# Designing a minibinder for an acyl carrier protein

A serine, flanked by an aspartate and a leucine, stands at the start of a helix in our target, an acyl carrier protein from Actinomycetes. In this family, that serine carries the phosphopantetheine arm that holds growing acyl chains.

The target sequence: MTKINLDDVRRLLRESAGVDESIDLDGDVGDLEFQDLGYDSLAVLELTARIEQEYGVKVREDDVTELTTPARLVDYVNRHVVVP

The starting design, an 86-residue minibinder: SPFSREELMAIFEELVRRLLELLKDPSTTLSEVRRLVREYQKIFKASGDKRIMRKLNRAMKLIIEVYLNPKRKEQLEGDFEEVIND

Modelled complex:
Amino acid sequence: MTKINLDDVRRLLRESAGVDESIDLDGDVGDLEFQDLGYDSLAVLELTARIEQEYGVKVREDDVTELTTPARLVDYVNRHVVVP
Amino acid sequence: SPFSREELMAIFEELVRRLLELLKDPSTTLSEVRRLVREYQKIFKASGDKRIMRKLNRAMKLIIEVYLNPKRKEQLEGDFEEVIND
């Protein structure tokens, strides 16, 4: 099982919803809210679905509202990776 | 919200029909799907009905999963019926 990092989130955001040209996604975005980066709840839902497929984890729909920043998403996913 | 729970369900079923029609075209992009879903999301958010919002999110997730694994499209209509009836 591979752990996720912030660069993986950056890649997935670019692949899914794209990137607002005014936003430096390669910058210090870990603690910025997804909505401030231009991603609404549907974009975050798509991101979590892509993470589920790529990392083999389950992201509960009820938890998505708490995954407000890239850093929180990374922490959530890494807590739910199965430890051998 | 000006809509009763029954009216919200009728609107959700309309969305499902429009999504299925839109997805008949294999060239339909996920961005086009998101735009349609956002129209209905505005209505459902304004209603304050958390149950209809969960149904919306489940429907959208099912579509995303089809884009990630096209074989799942065979099950989509049945899966939408389960969302409607849940």
């Amino acid at each position: 099982m591979t752990k996720i990092n912030l660069d993986d989130v950056r890649r997935l955001l670019r692949e899914s919803a794209g990137v607002d040209e005014s936003i430096d996604l390669d910058g210090d975005v870990g603690d910025l809210e997804f909505q401030d980066l231009g991603y609404d709840s549907l974009a975050v839902l798509e991101l979590t679905a892509r993470i589920e497929q790529e990392y083999g984890v389950k992201v509960r729909e009820d938890d998505v509202t708490e995954l407000t920043t890239p850093a929180r998403l990374v922490d959530y996913v890494n807590r739910h990776v199965v430890v051998p | 919200s000006p809509f009763s729970r029954e009216e919200l369900m009728a609107i959700f079923e309309e969305l499902v029909r429009r999504l299925l029609e839109l997805l008949k075209d294999p060239s339909t992009t996920l961005s086009e799907v998101r735009r349609l879903v956002r129209e209905y999301q505005k209505i459902f958010k304004a209603s304050g009905d958390k149950r209809i919002m969960r149904k919306l999110n489940r429907a959208m997730k099912l579509i995303i999963e089809v884009y990630l694994n096209p074989k799942r499209k065979e099950q989509l209509e049945g899966d939408f019926e389960e969302v409607i009836n849940d």

The binder sets its second and third helices against this serine, S41, and its neighbours. Every structure and outcome here is computed from models of the interface, and none is measured. Each trial mutates the best design so far and is compared with it.

## 1. R34->K, R38->P and I64->N

After R34->K, R38->P and I64->N, how well does the binder bind? Probably less well, the prediction says. In the starting design, R34 and R38 of helix 2 form salt bridges with the target's E46 and D40, while I64 of helix 3 rests on its L45, E46 and A49. The variant has no reliable pose. Proline may disturb the helix and asparagine may suit a nonpolar patch poorly, but we cannot separate the effects.

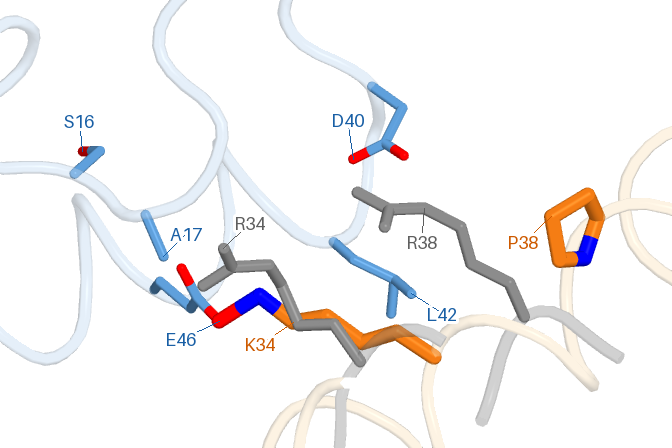
R34->K and R38->P near the target's D40, L42 and E46, with old side chains gray, new ones orange and target residues blue. Each close-up shows one of several predicted models, with close polar atoms joined by dashes; the discussion ignores those that don't recur across predictions.

## 2. I64->V

Does I64->V improve or worsen binding? It is predicted to worsen it. Valine is just one carbon smaller, yet the model can no longer place the binder with confidence. That extra reach toward the target's L45 and A49 seems to matter.

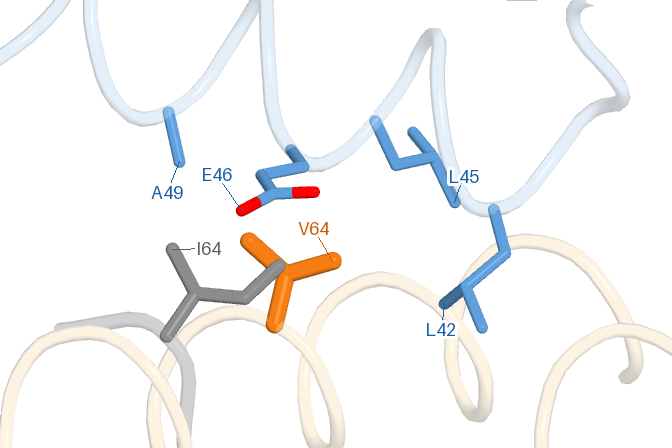
I64->V beside the target's L45, E46 and A49.

## 3. L30->A, N57->S and R58->K

Does the variant with L30->A, N57->S and R58->K gain or lose affinity? It loses predicted affinity. L30 in helix 2 lies against the target's E46; in helix 3, N57 grazes its L45 and E61, and R58 leans on E61. All the replacements are smaller, and the docking becomes uncertain, perhaps for lack of contact surface.

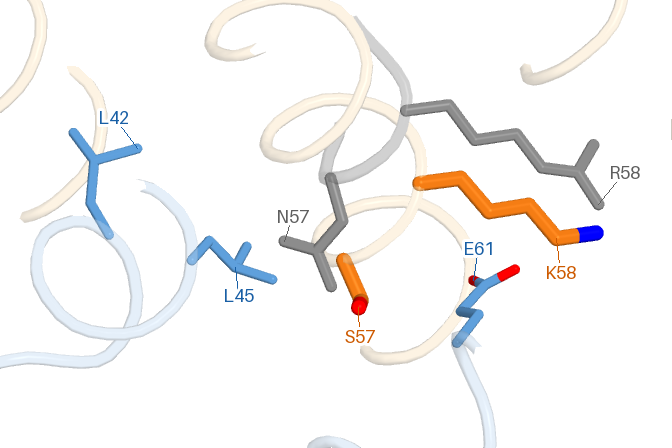
N57->S and R58->K near the target's L45 and E61.

## 4. L30->V

How does the binder fare after L30->V? It is expected to bind less well, and its pose is unresolved. Valine is shorter than leucine and less comfortable in a helix, so it may fail to reach the target's E46.

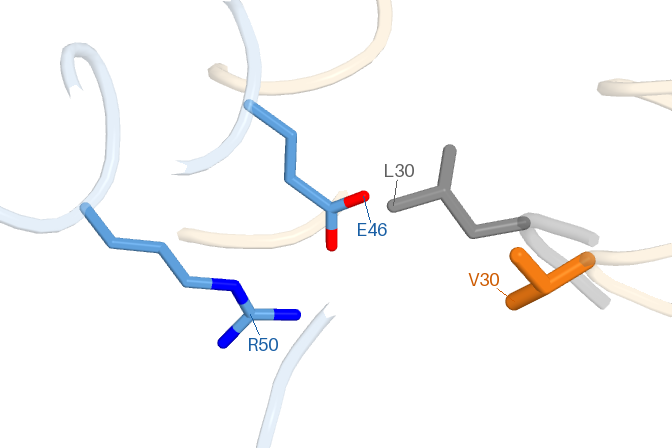
L30->V near the target's E46 and R50, with the variant laid onto the earlier design's pose.

## 5. N57->S

Can you tell whether N57->S alone helps or hurts? It hurts computed binding, leaving no dependable pose. Asparagine only brushes the target's L45 and E61, so the contacts explain little, though serine probably offers them even less.

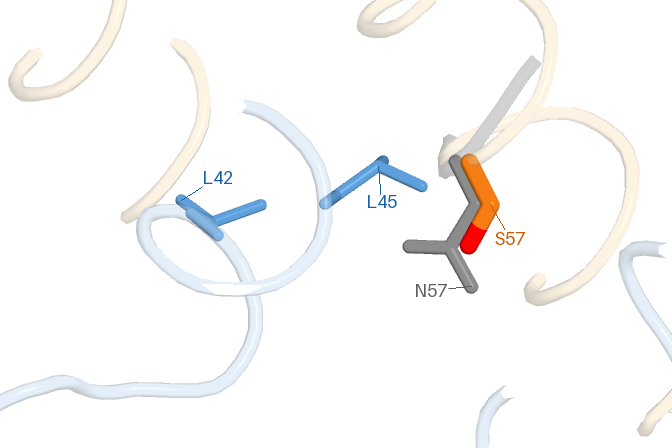
N57->S near the target's L42 and L45.

## 6. R38->A, I64->S and L68->D

Is affinity gained or lost with R38->A, I64->S and L68->D? The model says it is lost, and settles on no clear arrangement. Alanine cannot pair with the target's D40, and serine strips nonpolar bulk from position 64. Aspartate replaces a helix 3 leucine that covers the target's A49, R50 and Q53. Any of these could be responsible.

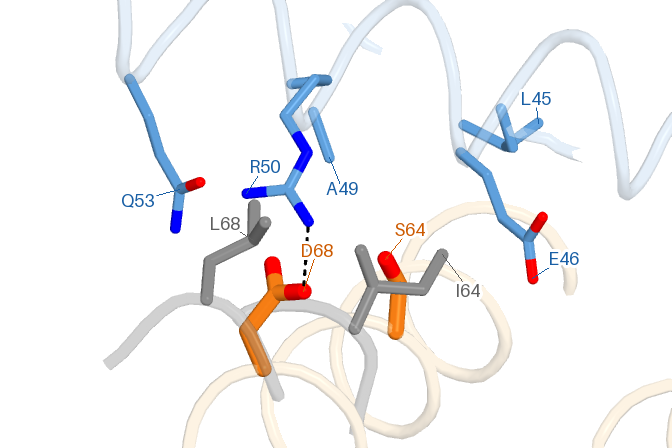
I64->S and L68->D facing the target's L45, E46, A49, R50 and Q53.

## 7. R38->A, R54->E and E65->A

What do R38->A, R54->E and E65->A do to binding? They are predicted to weaken it, and the pose is in doubt. Removing the binder's E65, in helix 3, should ease repulsion from the target's E52. But R38's salt bridge goes too, and position 54, which skims the target's D62, turns negative. The net loss of positive charge plausibly suits this acidic surface badly.

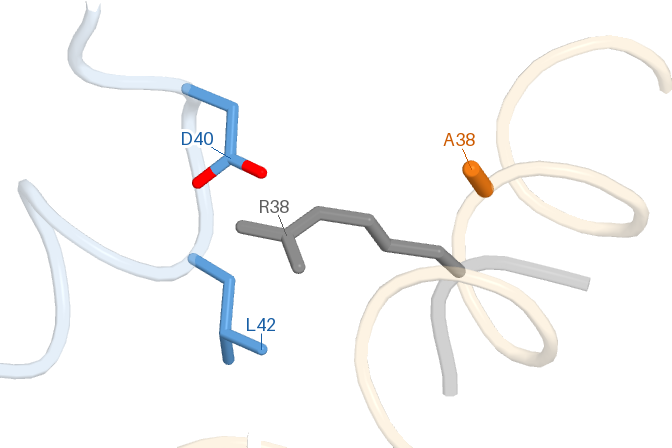
R38->A beside the target's D40 and L42.

## 8. K61->A

How well does the binder bind once it carries K61->A? Less well, by prediction, and with no trustworthy pose. The binder's K61, in helix 3, bridges to the target's E52 but also sits near its positive K58. Alanine removes both attraction and repulsion, and the attraction apparently counts for more.

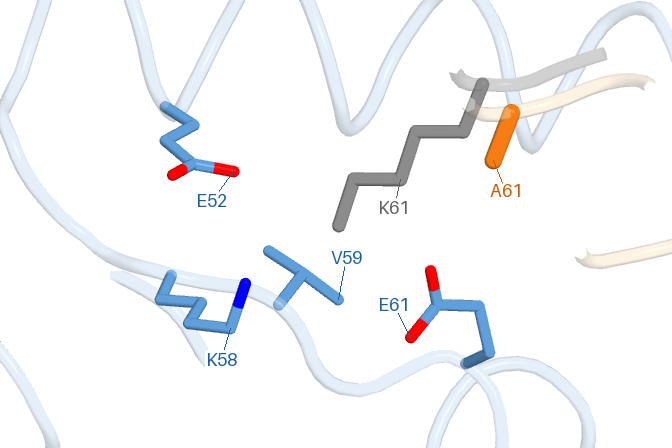
K61->A near the target's E52, K58 and E61.

## 9. R34->L, V37->M and I64->Y

Do R34->L, V37->M and I64->Y raise or lower affinity? They lower the modelled affinity, and the binder finds no convincing position. Leucine cannot keep the salt bridge to the target's E46. Methionine lengthens a helix 2 side chain that touches the target's L42, and tyrosine may crowd its L45 and A49. We still hold the starting design.

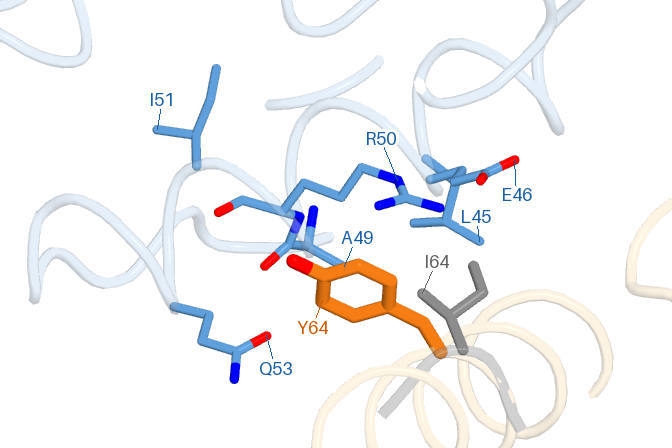
I64->Y near the target's L45, E46 and A49, with the variant laid onto the earlier design's pose.

## 10. Q41->E, N57->F and M60->K

After Q41->E, N57->F and M60->K, how well does the binder bind? Far better, the model predicts, and all three are carried forward. The binder's E41, in helix 2, keeps glutamine's hydrogen bond to the target's S41 but gives up its contact with L42. F57 packs against the target's L45, E61 and V64, where asparagine hardly touched. In helix 3, M60 lay on the target's L45; K60 rests on both L42 and L45 and hydrogen-bonds to S41. Lysine can do this because it has a nonpolar stem and a polar tip.

The pose shifts as well. R34 leaves the target's E46 for D40 and the backbone of G38, L30 moves from E46 to A17, and V37 comes off L42. No single mutation can claim the gain.

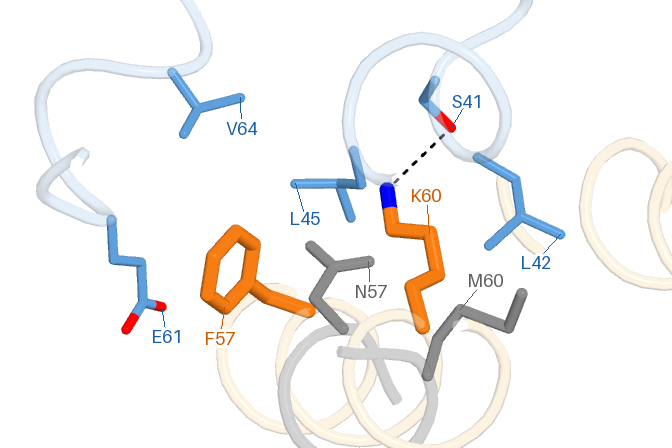
M60->K and N57->F against the target's S41, L42, L45, E61 and V64.

## 11. I64->F

Does I64->F strengthen or weaken binding? It weakens predicted binding greatly. I64 now nestles among the target's L42, L45 and E46, and with a ring there no credible pose emerges. Since valine also fares worse in the starting design, this spot seems to select for size and shape as well as hydrophobicity.

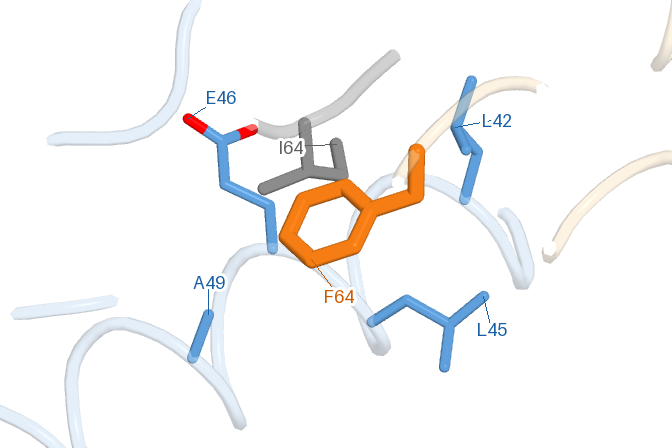
I64->F beside the target's L42, L45 and E46.

## 12. Y67->R

Does the Y67->R variant gain or lose affinity? It gains a great deal of predicted affinity, and we keep it. Tyrosine, in helix 3, touches the target's A17. Arginine instead lies along E46 and forms a salt bridge with it, which probably outweighs being near the target's positive R50. K61 and L68 also gain contact with the target's L45 and R50 respectively, while L30 leaves A17 and R34 leaves L42.

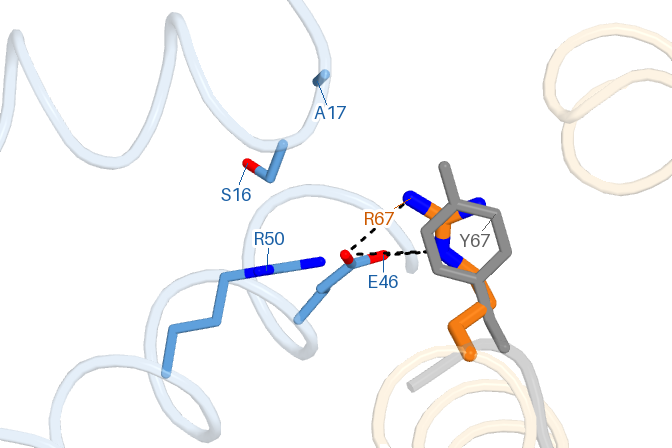
Y67->R among the target's S16, A17, E46 and R50.

## 13. R34->N

How well does the binder hold on after R34->N? Far less well, according to the model. Arginine reaches into the target's loop, pairing with D40 and hydrogen-bonding to the backbone of G38. Short, neutral asparagine merely touches L42. R38 and R67 also lose packing against the target's D40 and E46, and new nonpolar contacts from L30 and V37 evidently do not compensate.

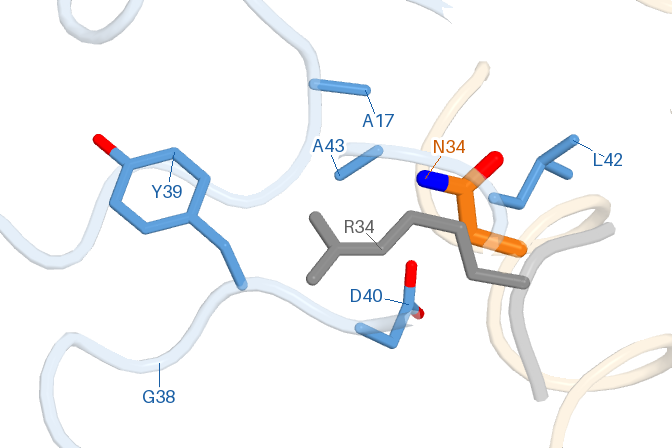
R34->N near the target's G38, D40 and L42.

## 14. R38->Q

Will R38->Q improve or worsen binding? It worsens it in the prediction. Glutamine still hydrogen-bonds to the target's D40, but arginine's salt bridge and packing are gone, and R34 stops packing there too. A neutral partner seems only a partial substitute for a charged one.

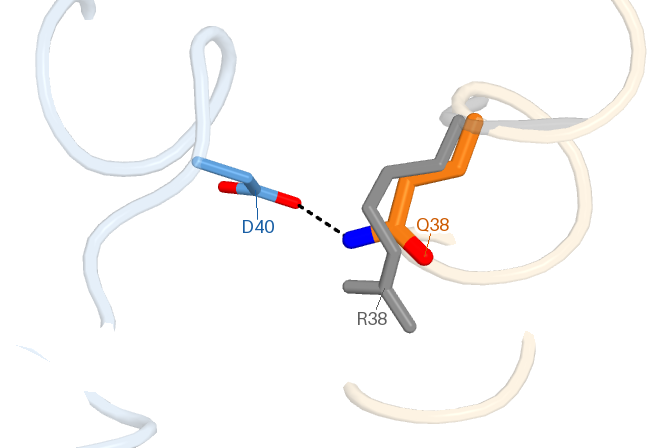
R38->Q beside the target's D40.

## 15. R34->M

With R34->M, does affinity rise or fall? Computed affinity falls sharply. Methionine is long enough to lie against the target's D40, L42 and A43, but supplies neither the salt bridge nor the bond to G38. R38 and K61 lose some packing while L30 gains some. Taken with asparagine, this suggests that position 34 needs a charged, hydrogen-bonding tip as well as length.

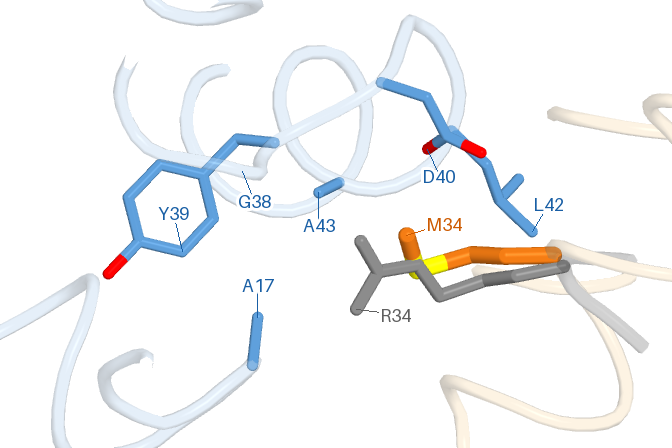
R34->M near the target's G38, D40, L42 and A43.

## 16. I63->K

What becomes of binding after I63->K? It is expected to be much weaker, and the pose becomes unreliable. I63, in helix 3, sits against the target's L42. Lysine probably puts a charge into a nonpolar contact, however acidic the surrounding surface may be.

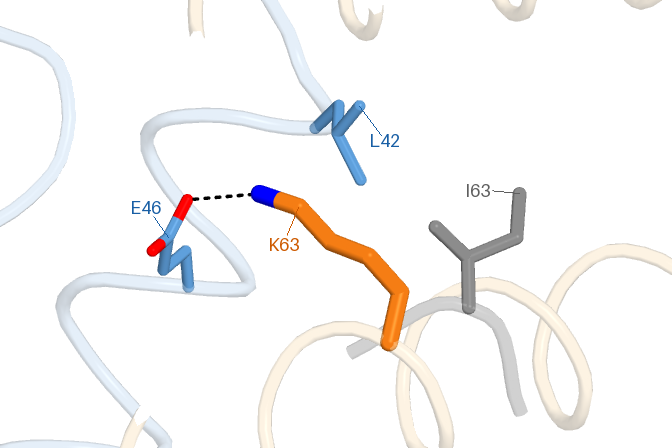
I63->K near the target's L42 and E46.

## 17. V33->L, E41->L and R54->E

Do V33->L, E41->L and R54->E help or harm binding? They harm predicted binding badly. Position 33, in helix 2, only grazes the target's L42 before and after. Leucine at 41 loses the hydrogen bond to the target's S41, and glutamate at 54 loses the salt bridge that R54 now makes with the target's E61. Neither keeps a steady contact. These polar losses are the likely cause, though their shares are unknown.

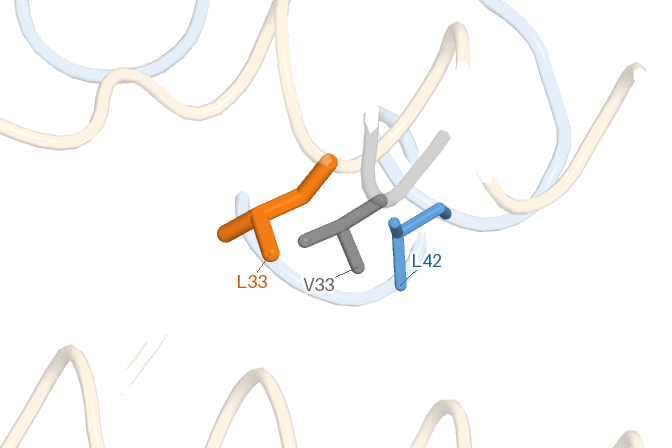
V33->L beside the target's L42.

## 18. V33->I, E41->H and R67->Q

Does the variant with V33->I, E41->H and R67->Q gain or lose affinity? It suffers a large predicted loss. Position 33 again stays at the fringe of the target's L42. Histidine fails to hold the target's S41, and glutamine trades the E46 salt bridge for a glancing touch. R34 and R38 also loosen on the target's loop, so the damage may be spread across the interface.

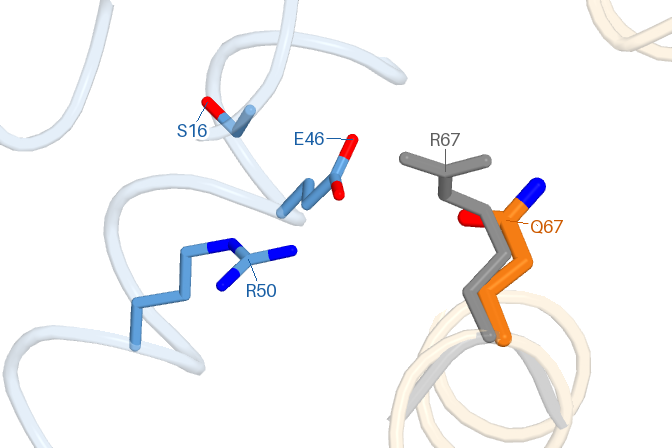
R67->Q near the target's S16, E46 and R50.

## 19. F57->V

After F57->V, how well does the binder bind? Much less well, the model says. The ring covers the target's L45 and E61, whereas valine scarcely reaches E61. As with serine earlier, a small side chain seems unable to span the gap.

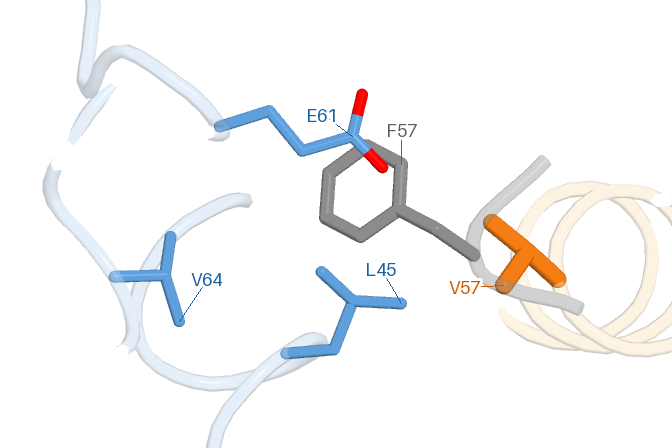
F57->V near the target's L45, E61 and V64.

## What this target wants

The best design overall comes from trial 12 and carries Q41->E, N57->F, M60->K and Y67->R. Its modelled interface is confident, and it is predicted to bind far better than the starting design.

Its sequence: SPFSREELMAIFEELVRRLLELLKDPSTTLSEVRRLVREYEKIFKASGDKRIMRKLFRAKKLIIEVRLNPKRKEQLEGDFEEVIND

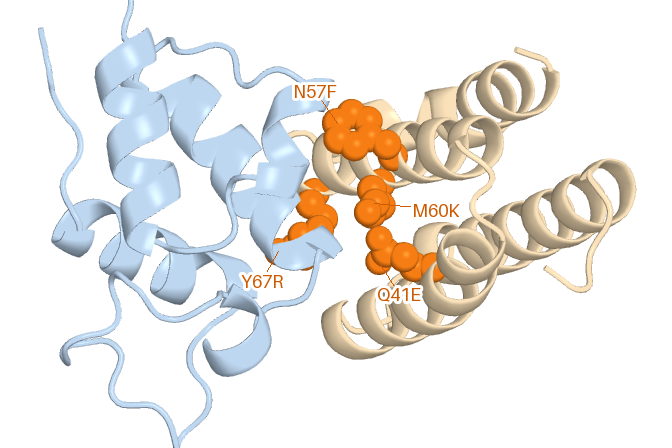
The final complex, with the target pale blue, the binder pale orange and side chains that differ from the start as orange spheres.

The predictions favor a nonpolar centre over the target's L42 and L45, with isoleucine at binder positions 63 and 64 and a large ring at 57. Around it they favor long, positive side chains: R34 and R38 for the target's D40, R67 for its E46 and K61 for its E52. The binder's R54 pairs with the target's E61, and its E41 and K60 hydrogen-bond to the target's S41, although none of these is tested alone.

The predictions disfavor shrinking position 57, resizing 64, putting lysine at 63, or swapping the arginines at 34 and 38 for neutral residues. Even a conservative mutation can be costly when it gives up reach, fit or a matching charge.